User: The target is lactam utilization protein LamB: MPLLDLANIACGFHAGDAATMVRTVQLAKKHHKLVGAHPGLPDKEGFGRRLMDIPAETLYAQVLYQVGALKAVLDAEGMRLNHIKPHGKLYRMIKDDEAVGRACMRAISTFGVPFVGLPGTRHEALCEEFGVEFVPEFFPDLWYDDEGQTVPIL
The starting binder is a nanobody: QVQLVESGGGSVQPGESLRLSCQASGRIFRINAMAWYRQAPGKQRELVARITEYGGAYYGDSAWGRFTISRDNTRNTVYLQMTSLNVEDTAVYYCNGLISESPDSPPPSRYWGRGTQVTVSS

Folding the sequences together gives this model.
Amino acid sequence: MPLLDLANIACGFHAGDAATMVRTVQLAKKHHKLVGAHPGLPDKEGFGRRLMDIPAETLYAQVLYQVGALKAVLDAEGMRLNHIKPHGKLYRMIKDDEAVGRACMRAISTFGVPFVGLPGTRHEALCEEFGVEFVPEFFPDLWYDDEGQTVPIL
Amino acid sequence: QVQLVESGGGSVQPGESLRLSCQASGRIFRINAMAWYRQAPGKQRELVARITEYGGAYYGDSAWGRFTISRDNTRNTVYLQMTSLNVEDTAVYYCNGLISESPDSPPPSRYWGRGTQVTVSS
Repeated sequence: MPLLDLANIACGFHAGDAATMVRTVQLAKKHHKLVGAHPGLPDKEGFGRRLMDIPAETLYAQVLYQVGALKAVLDAEGMRLNHIKPHGKLYRMIKDDEAVGRACMRAISTFGVPFVGLPGTRHEALCEEFGVEFVPEFFPDLWYDDEGQTVPIL
Repeated sequence: QVQLVESGGGSVQPGESLRLSCQASGRIFRINAMAWYRQAPGKQRELVARITEYGGAYYGDSAWGRFTISRDNTRNTVYLQMTSLNVEDTAVYYCNGLISESPDSPPPSRYWGRGTQVTVSS
């Protein structure tokens, strides 16, 4: 499965930090993984899974900042950014809130790489509008609510 | 009525370079993305490179590391700089544009050029 060969690297907001990012990219390089950016909300305690009331234009800046940081580390290692898959609550906010979704997709489209998301949702529609390749995610895997419990994807 | 016109195709030897251009004209409010596709005889059309309005570039596996896409928004033009060409790069290259004709927010439409032939042979 292509997703089994992927590494989604936390970008320092919900998890990780600068030094951890560099080490993780180097490990992904050693193991020949395709690397994606995993931007999230600024909530390490909740692992980016809790609702936060952040303005859409601030989310634009936060996504741009996080993916840009990983892109720079990948460039330093001679690797390509393969995709973007937002983490946790941010992933759901992009499909559920039009203003947030549009602002985040604007940041994502600065990098031009495929977006991994849920088919039939605003994820797909935004990709089509902005000219970003949409990669459907069909997980039988567990999903998490704001408290870290499993929930169905809607 | 939007038109896309490709130029810069031709015949070259392996190892040489070519630069393709594609200019969009007509009723254009916003160019959301531009792309190059190619189709060799008997094969399916494949993405070569894509560039978004915000400058993000994406390359197909065959192009990555050898080709560079860029755009000049003042001229509504996209370029494909191809280097280290080999015989497998022989194809018709098509320009594709995701273009909005109006500020009143219909979804953008996709437009195609007529294509330009690139031939790599000894």
Where does it sit?

Model: It covers two helical stretches of the target, around Ser109 and Phe130, and the loops that follow them. CDR2 supplies much of the contact, while the binder's framework residues Asp61 and Trp64 meet target Arg80. Numbering runs sequentially along each chain, not by an antibody scheme. All structures and binding changes here are computed, not measured.

User: The first step is E53L. Binder Glu53, in CDR2, has no lasting contact with the target. Does leucine make it bind better?

Model: No, predicted binding is far worse. The variant cannot be placed reliably on the target, and Glu53's contacts do not explain why. The starting sequence remains the working design, which changes only when a step improves on it.

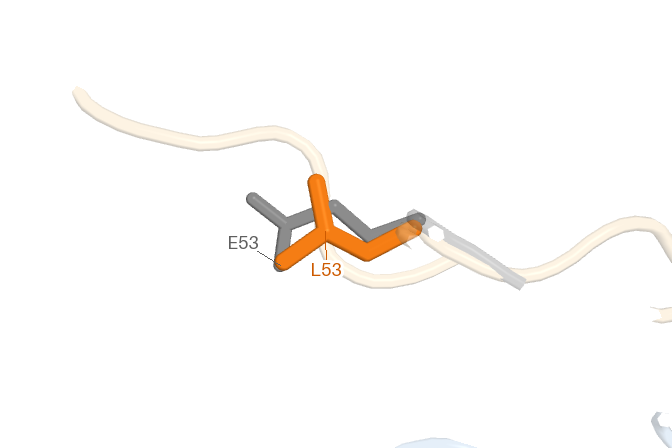
E53L overlaid on the earlier pose, with the old side chain gray and the new one orange; target residues, blue in close-ups, are too distant to appear here. The close-ups each come from a single predicted structure, whose polar contacts are dashed; the text follows the consensus of the predictions, so the two can differ.

User: Binder Arg110, in CDR3, also lacks a regular partner on the target. Is it true that R110K would leave binding unaffected?

Model: No, binding is expected to drop sharply, and no clear binding arrangement emerges. Lysine keeps the positive charge, so arginine's shape or hydrogen bonding may matter, perhaps within the nanobody itself.

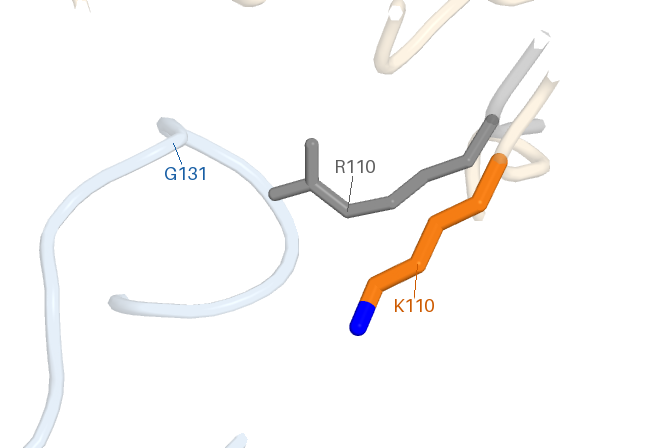
R110K, shown with target Gly131.

User: Binder Gly56, in CDR2, forms a backbone-to-backbone hydrogen bond with target Thr110. Would G56S give a stronger or weaker binder?

Model: Much weaker, by prediction, with no dependable placement. Glycine allows tight turns and close backbone approaches, so even a small side chain could strain the loop or crowd the target.

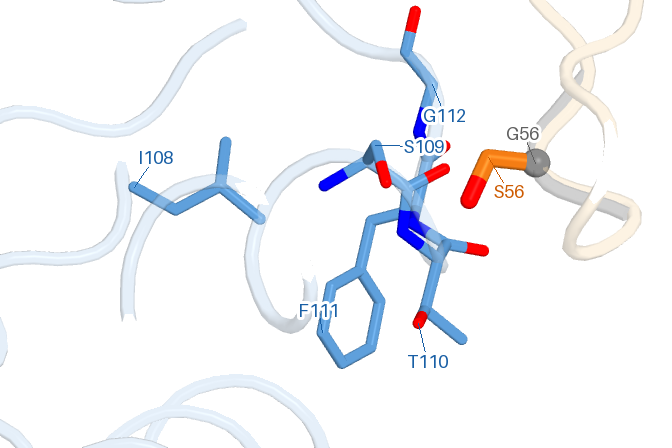
G56S overlaid on the earlier pose, beside target residues Ile108 through Gly112.

User: Binder Ala33, in CDR1, just grazes target Phe130 and Gly131. How does A33P change binding?

Model: It severely erodes predicted binding, leaving the complex uncertain. Proline restricts the backbone and removes its amide hydrogen, which may distort CDR1 right where binder Asn32 meets the target.

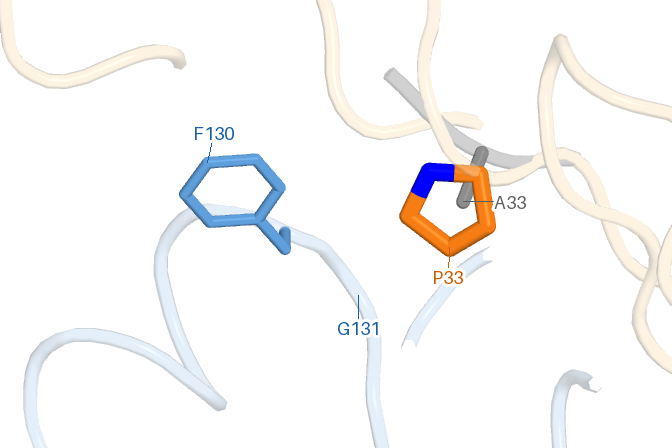
A33P overlaid on the earlier pose, near target Phe130 and Gly131.

User: Binder Tyr58, in CDR2, rests against target Val113 and Pro114. Does Y58A improve binding?

Model: No, modelled binding is far worse, and the nanobody finds no convincing position. Alanine probably cannot cover the nonpolar patch that the broad tyrosine ring lies on.

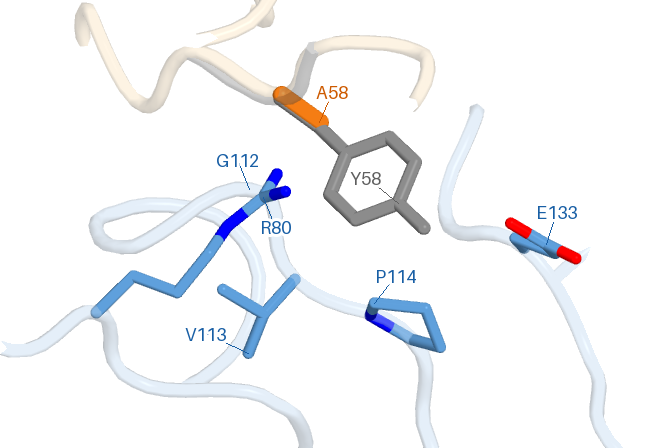
Y58A overlaid on the earlier pose, with target residues including Val113 and Pro114.

User: Binder Pro108, in CDR3, leans on target Glu129. Would P108Y leave binding unaffected?

Model: No, computed binding falls steeply, with no trustworthy picture of new contacts. Tyrosine is bulkier and frees a backbone that proline constrains, so either crowding or a changed loop shape could be responsible.

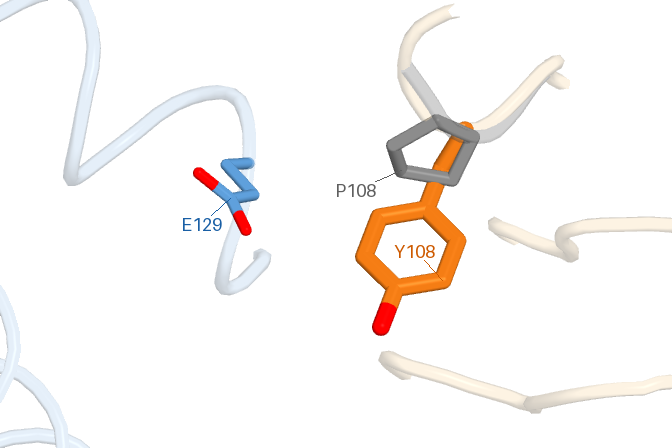
P108Y overlaid on the earlier pose, next to target Glu129.

User: In the binder's CDR2, Tyr54 lies against target Arg106, Ser109, Thr110 and Phe130, while Ala57 brushes target Phe111 and Gly112. Is Y54F+A57E stronger or weaker?

Model: Far weaker in the prediction, and its placement is unresolved. Losing the tyrosine hydroxyl may hurt, as may putting a longer, charged side chain against the target loop. The two effects cannot be separated here.

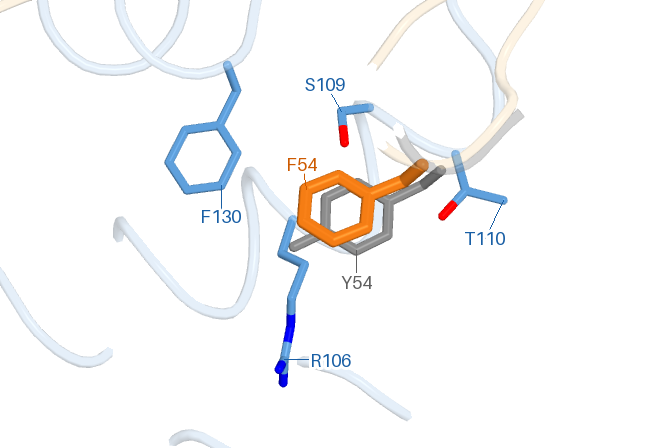
Y54F, shown with target Arg106, Ser109, Thr110 and Phe130.

User: Binder Ile31, in CDR1, makes no persistent target contact. Briefly, what does I31N do?

Model: It lowers predicted binding, though less drastically than the earlier substitutions, and yields no reliable complex. The contacts offer no explanation; isoleucine may help pack the loop internally.

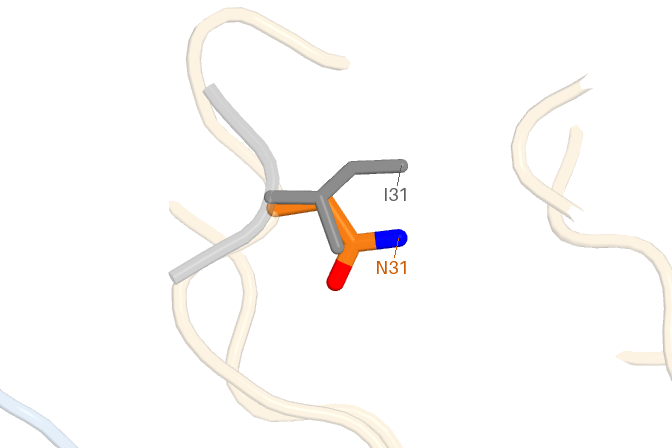
I31N, with no target residue near enough to be drawn.

User: Binder Ser100, in CDR3, has no regular target contact either. Does S100T make it bind better?

Model: Yes, predicted binding goes up, and S100T enters the working design. Thr100 still has no consistent contact with the target, but binder Arg30 gains a salt bridge to target Glu129. The effect therefore looks indirect: branched threonine may steady CDR3 and influence how neighboring CDR1 sits.

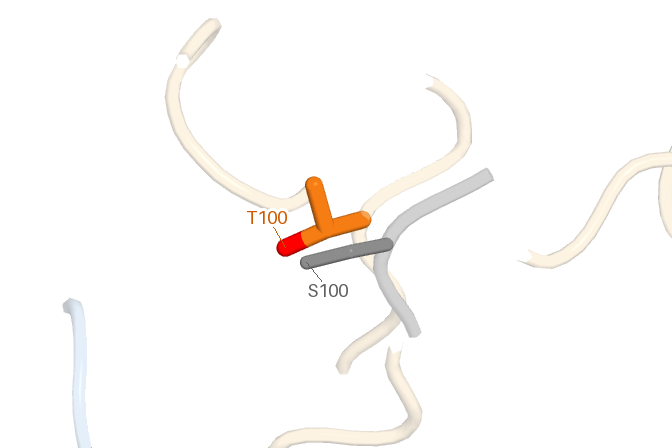
S100T, with no target residue close enough to appear.

User: Binder Thr52, in CDR2, sits against target Ser109 and hydrogen-bonds to its backbone. Is it true that T52D would make no difference?

Model: No, expected binding drops far below that of the working design, with no well-defined pose. Aspartate lacks threonine's methyl group and hydroxyl donor, and its charge is probably costly to bury against the target backbone.

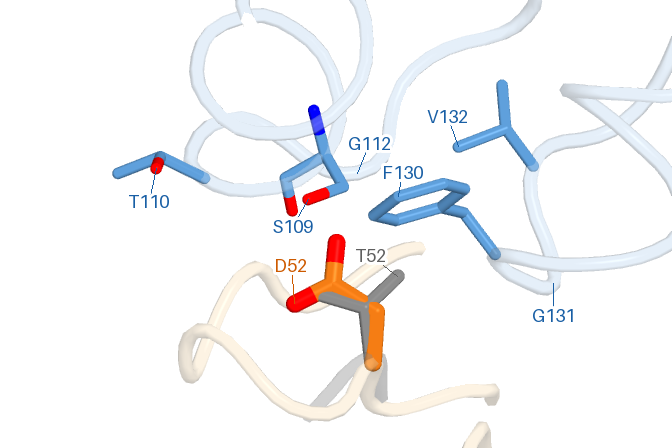
T52D overlaid on the earlier pose, among target residues including Ser109, Gly131 and Val132.

User: Neither Glu53 in the binder's CDR2 nor Pro107 in its CDR3 holds a steady contact with the target. Would you call E53L+P107R stronger or weaker?

Model: Stronger, as modelled, so both substitutions join S100T in the working design. Leu53 nestles against target Phe130, and their backbones share a hydrogen bond. Arg107 lies along target Glu128 and forms a salt bridge with it.

Elsewhere, binder Asn32 gains packing against target Glu129, and binder Ala33 and Thr52 against target Gly131. Binder Arg30 is no longer close to the like charge of target Arg102, and binder Pro108 loses its contact with target Glu129.

Leucine suits an aromatic neighbor, and arginine an acidic one. Yet E53L alone is strongly unfavorable in the starting sequence, so its effect appears to depend on Arg107, Thr100 or both. P107R is never tried alone, so neither substitution can take sole credit.

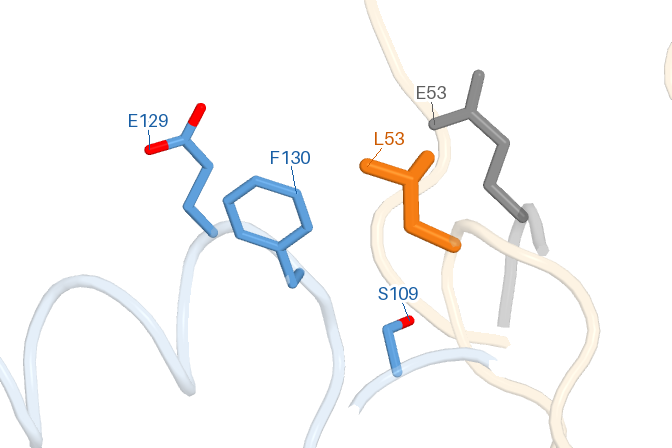
E53L, shown with target Ser109, Glu129 and Phe130.

User: Binder Asn32, in CDR1, touches target Glu129 and hydrogen-bonds to its backbone. How does N32Y change binding?

Model: It greatly weakens predicted binding, and no credible arrangement remains. A tyrosine ring is probably too large to reproduce the short amide's close approach to the backbone.

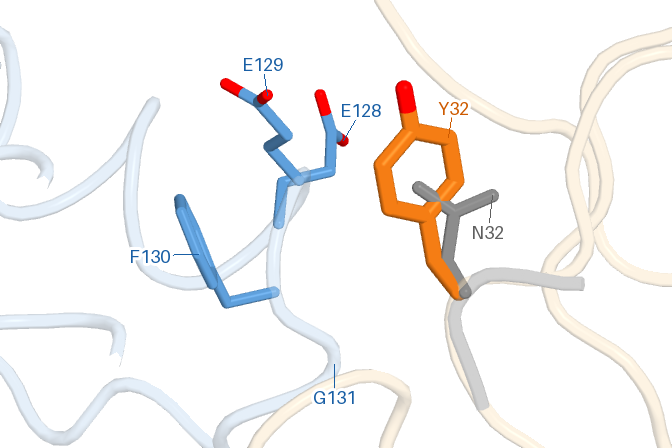
N32Y overlaid on the earlier pose, beside target residues Glu128 through Gly131.

User: Binder Leu53 has its packing and backbone bond with target Phe130, and binder Ala57 skims target Phe111 and Gly112. Does L53A+A57T bind better?

Model: No, it is predicted to bind far worse, and its contacts cannot be read reliably. Alanine could keep the backbone bond but would offer Phe130 less surface, while threonine might crowd the target loop. Either or both could be at fault.

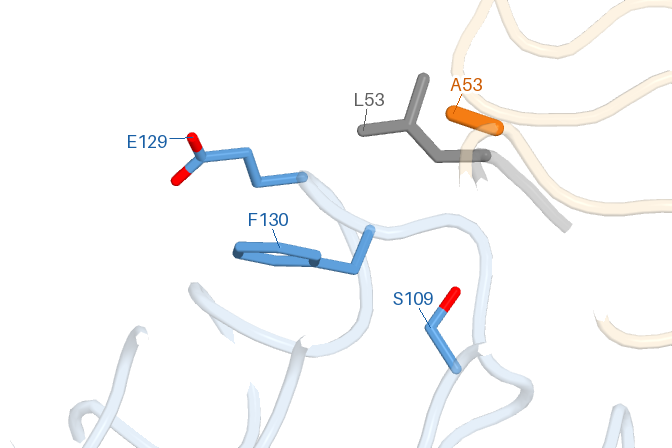
L53A overlaid on the earlier pose, near target Ser109, Glu129 and Phe130.

User: Binder Tyr58 still covers target Val113 and Pro114. Would Y58V leave binding as it is?

Model: No, computed binding drops heavily, without a settled pose. Together with Y58A, this suggests that being nonpolar is not enough and that the patch needs the reach or flat face of the ring.

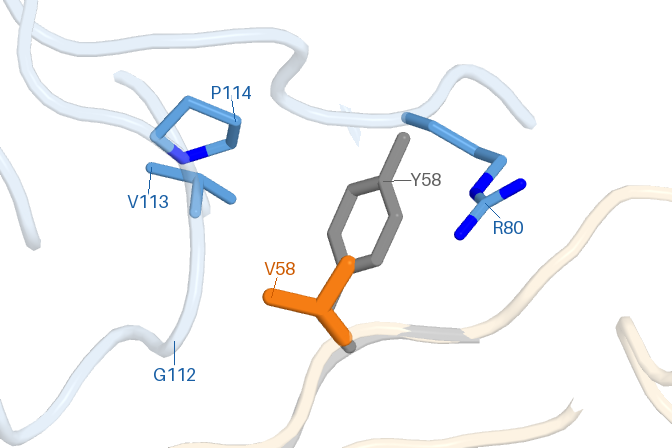
Y58V overlaid on the earlier pose, with target Arg80, Gly112, Val113 and Pro114.

User: Binder Thr52 bonds to the backbone of target Ser109 and fits against Ser109, Gly131 and Val132. Binder Leu98, in CDR3, contacts target Glu128. Would T52F+L98E be stronger or weaker?

Model: Much weaker, according to the prediction, with no secure placement. Phenylalanine removes a hydroxyl and adds bulk in what looks like a tight space, while glutamate may repel Glu128. This step does not show which matters more.

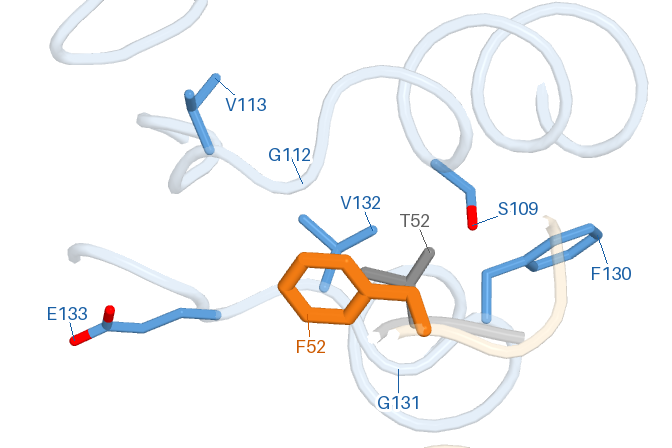
T52F overlaid on the earlier pose, among target residues including Ser109, Gly131 and Val132.

User: Binder Ala57 only lightly meets target Phe111 and Gly112, while binder Arg107 lies against target Glu128 in a salt bridge. What does A57F+R107K do to binding?

Model: It cuts modelled binding sharply and leaves the interface undefined. Phenylalanine may not fit at position 57, and lysine, though positive, may not match arginine's reach and geometry. Neither substitution is tested separately.

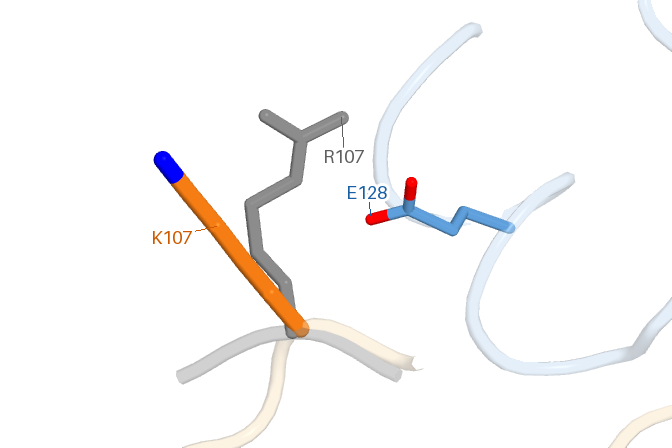
R107K overlaid on the earlier pose, next to target Glu128.

User: Binder Asn32 still touches target Glu129 and bonds to its backbone. Does N32A improve binding?

Model: No, predicted binding is far worse, and no dependable complex forms in the model. Alanine removes the side-chain amide. Since both a larger and a smaller replacement fare badly, asparagine's particular size and hydrogen bonding probably matter.

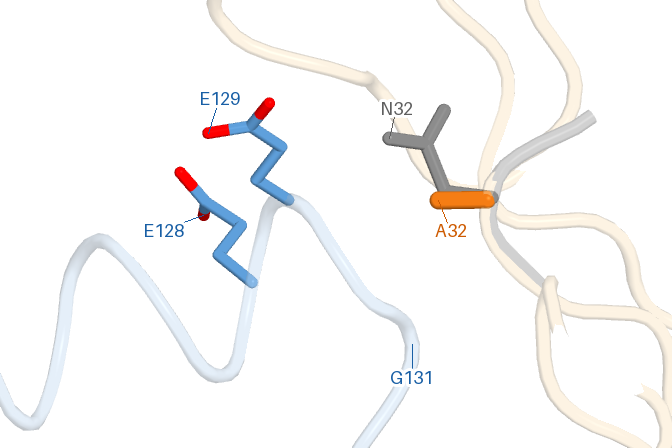
N32A overlaid on the earlier pose, near target Glu128, Glu129 and Gly131.

User: Which design comes out best overall?

Model: The one carrying E53L+S100T+P107R. It is predicted to bind far better than the start, with moderate confidence in the modelled interface.

Its sequence is: QVQLVESGGGSVQPGESLRLSCQASGRIFRINAMAWYRQAPGKQRELVARITLYGGAYYGDSAWGRFTISRDNTRNTVYLQMTSLNVEDTAVYYCNGLITESPDSPRPSRYWGRGTQVTVSS

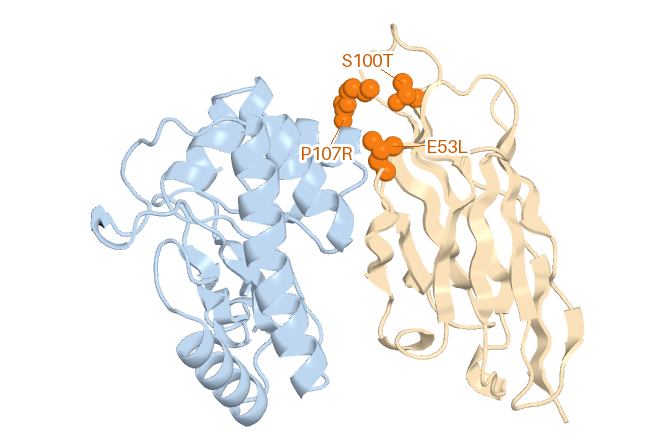
The whole final complex, with the target pale blue, the binder pale orange and the side chains from E53L+S100T+P107R as orange spheres.

User: What does this target want from a binder?

Model: The predictions favor compact residues where the binder meets target backbone: Asn32 at target Glu129, and Thr52 and Gly56 at target Ser109, which replaces Thr110 as the glycine's partner in the final model. Around these they favor larger packing surfaces: binder Tyr58 over target Val113 and Pro114, and binder Tyr54 against target Arg106, Ser109 and Phe130. Leu53 also fits against Phe130, but is favored only in the design that also has Arg107 and the apparently indirect help of Thr100.

Opposite charges complete the modelled interface. Binder Arg107 pairs with target Glu128, which binder Leu98 and Pro108 also touch. Binder Arg50 pairs with target Glu133, and binder Asp61 with target Arg80, supported by the binder's Trp64 and Tyr59 backbone, although no step probes those positions.

The predictions argue against shrinking Tyr58, resizing Asn32, adding a side chain at Gly56, or placing aspartate at 52, proline at 33 or tyrosine at 108. Larger residues at 57 appear only in unfavorable pairs, so they are suspect but not individually to blame. Even binder residues without lasting target contacts, such as Ile31 and Arg110, should not be assumed free to change.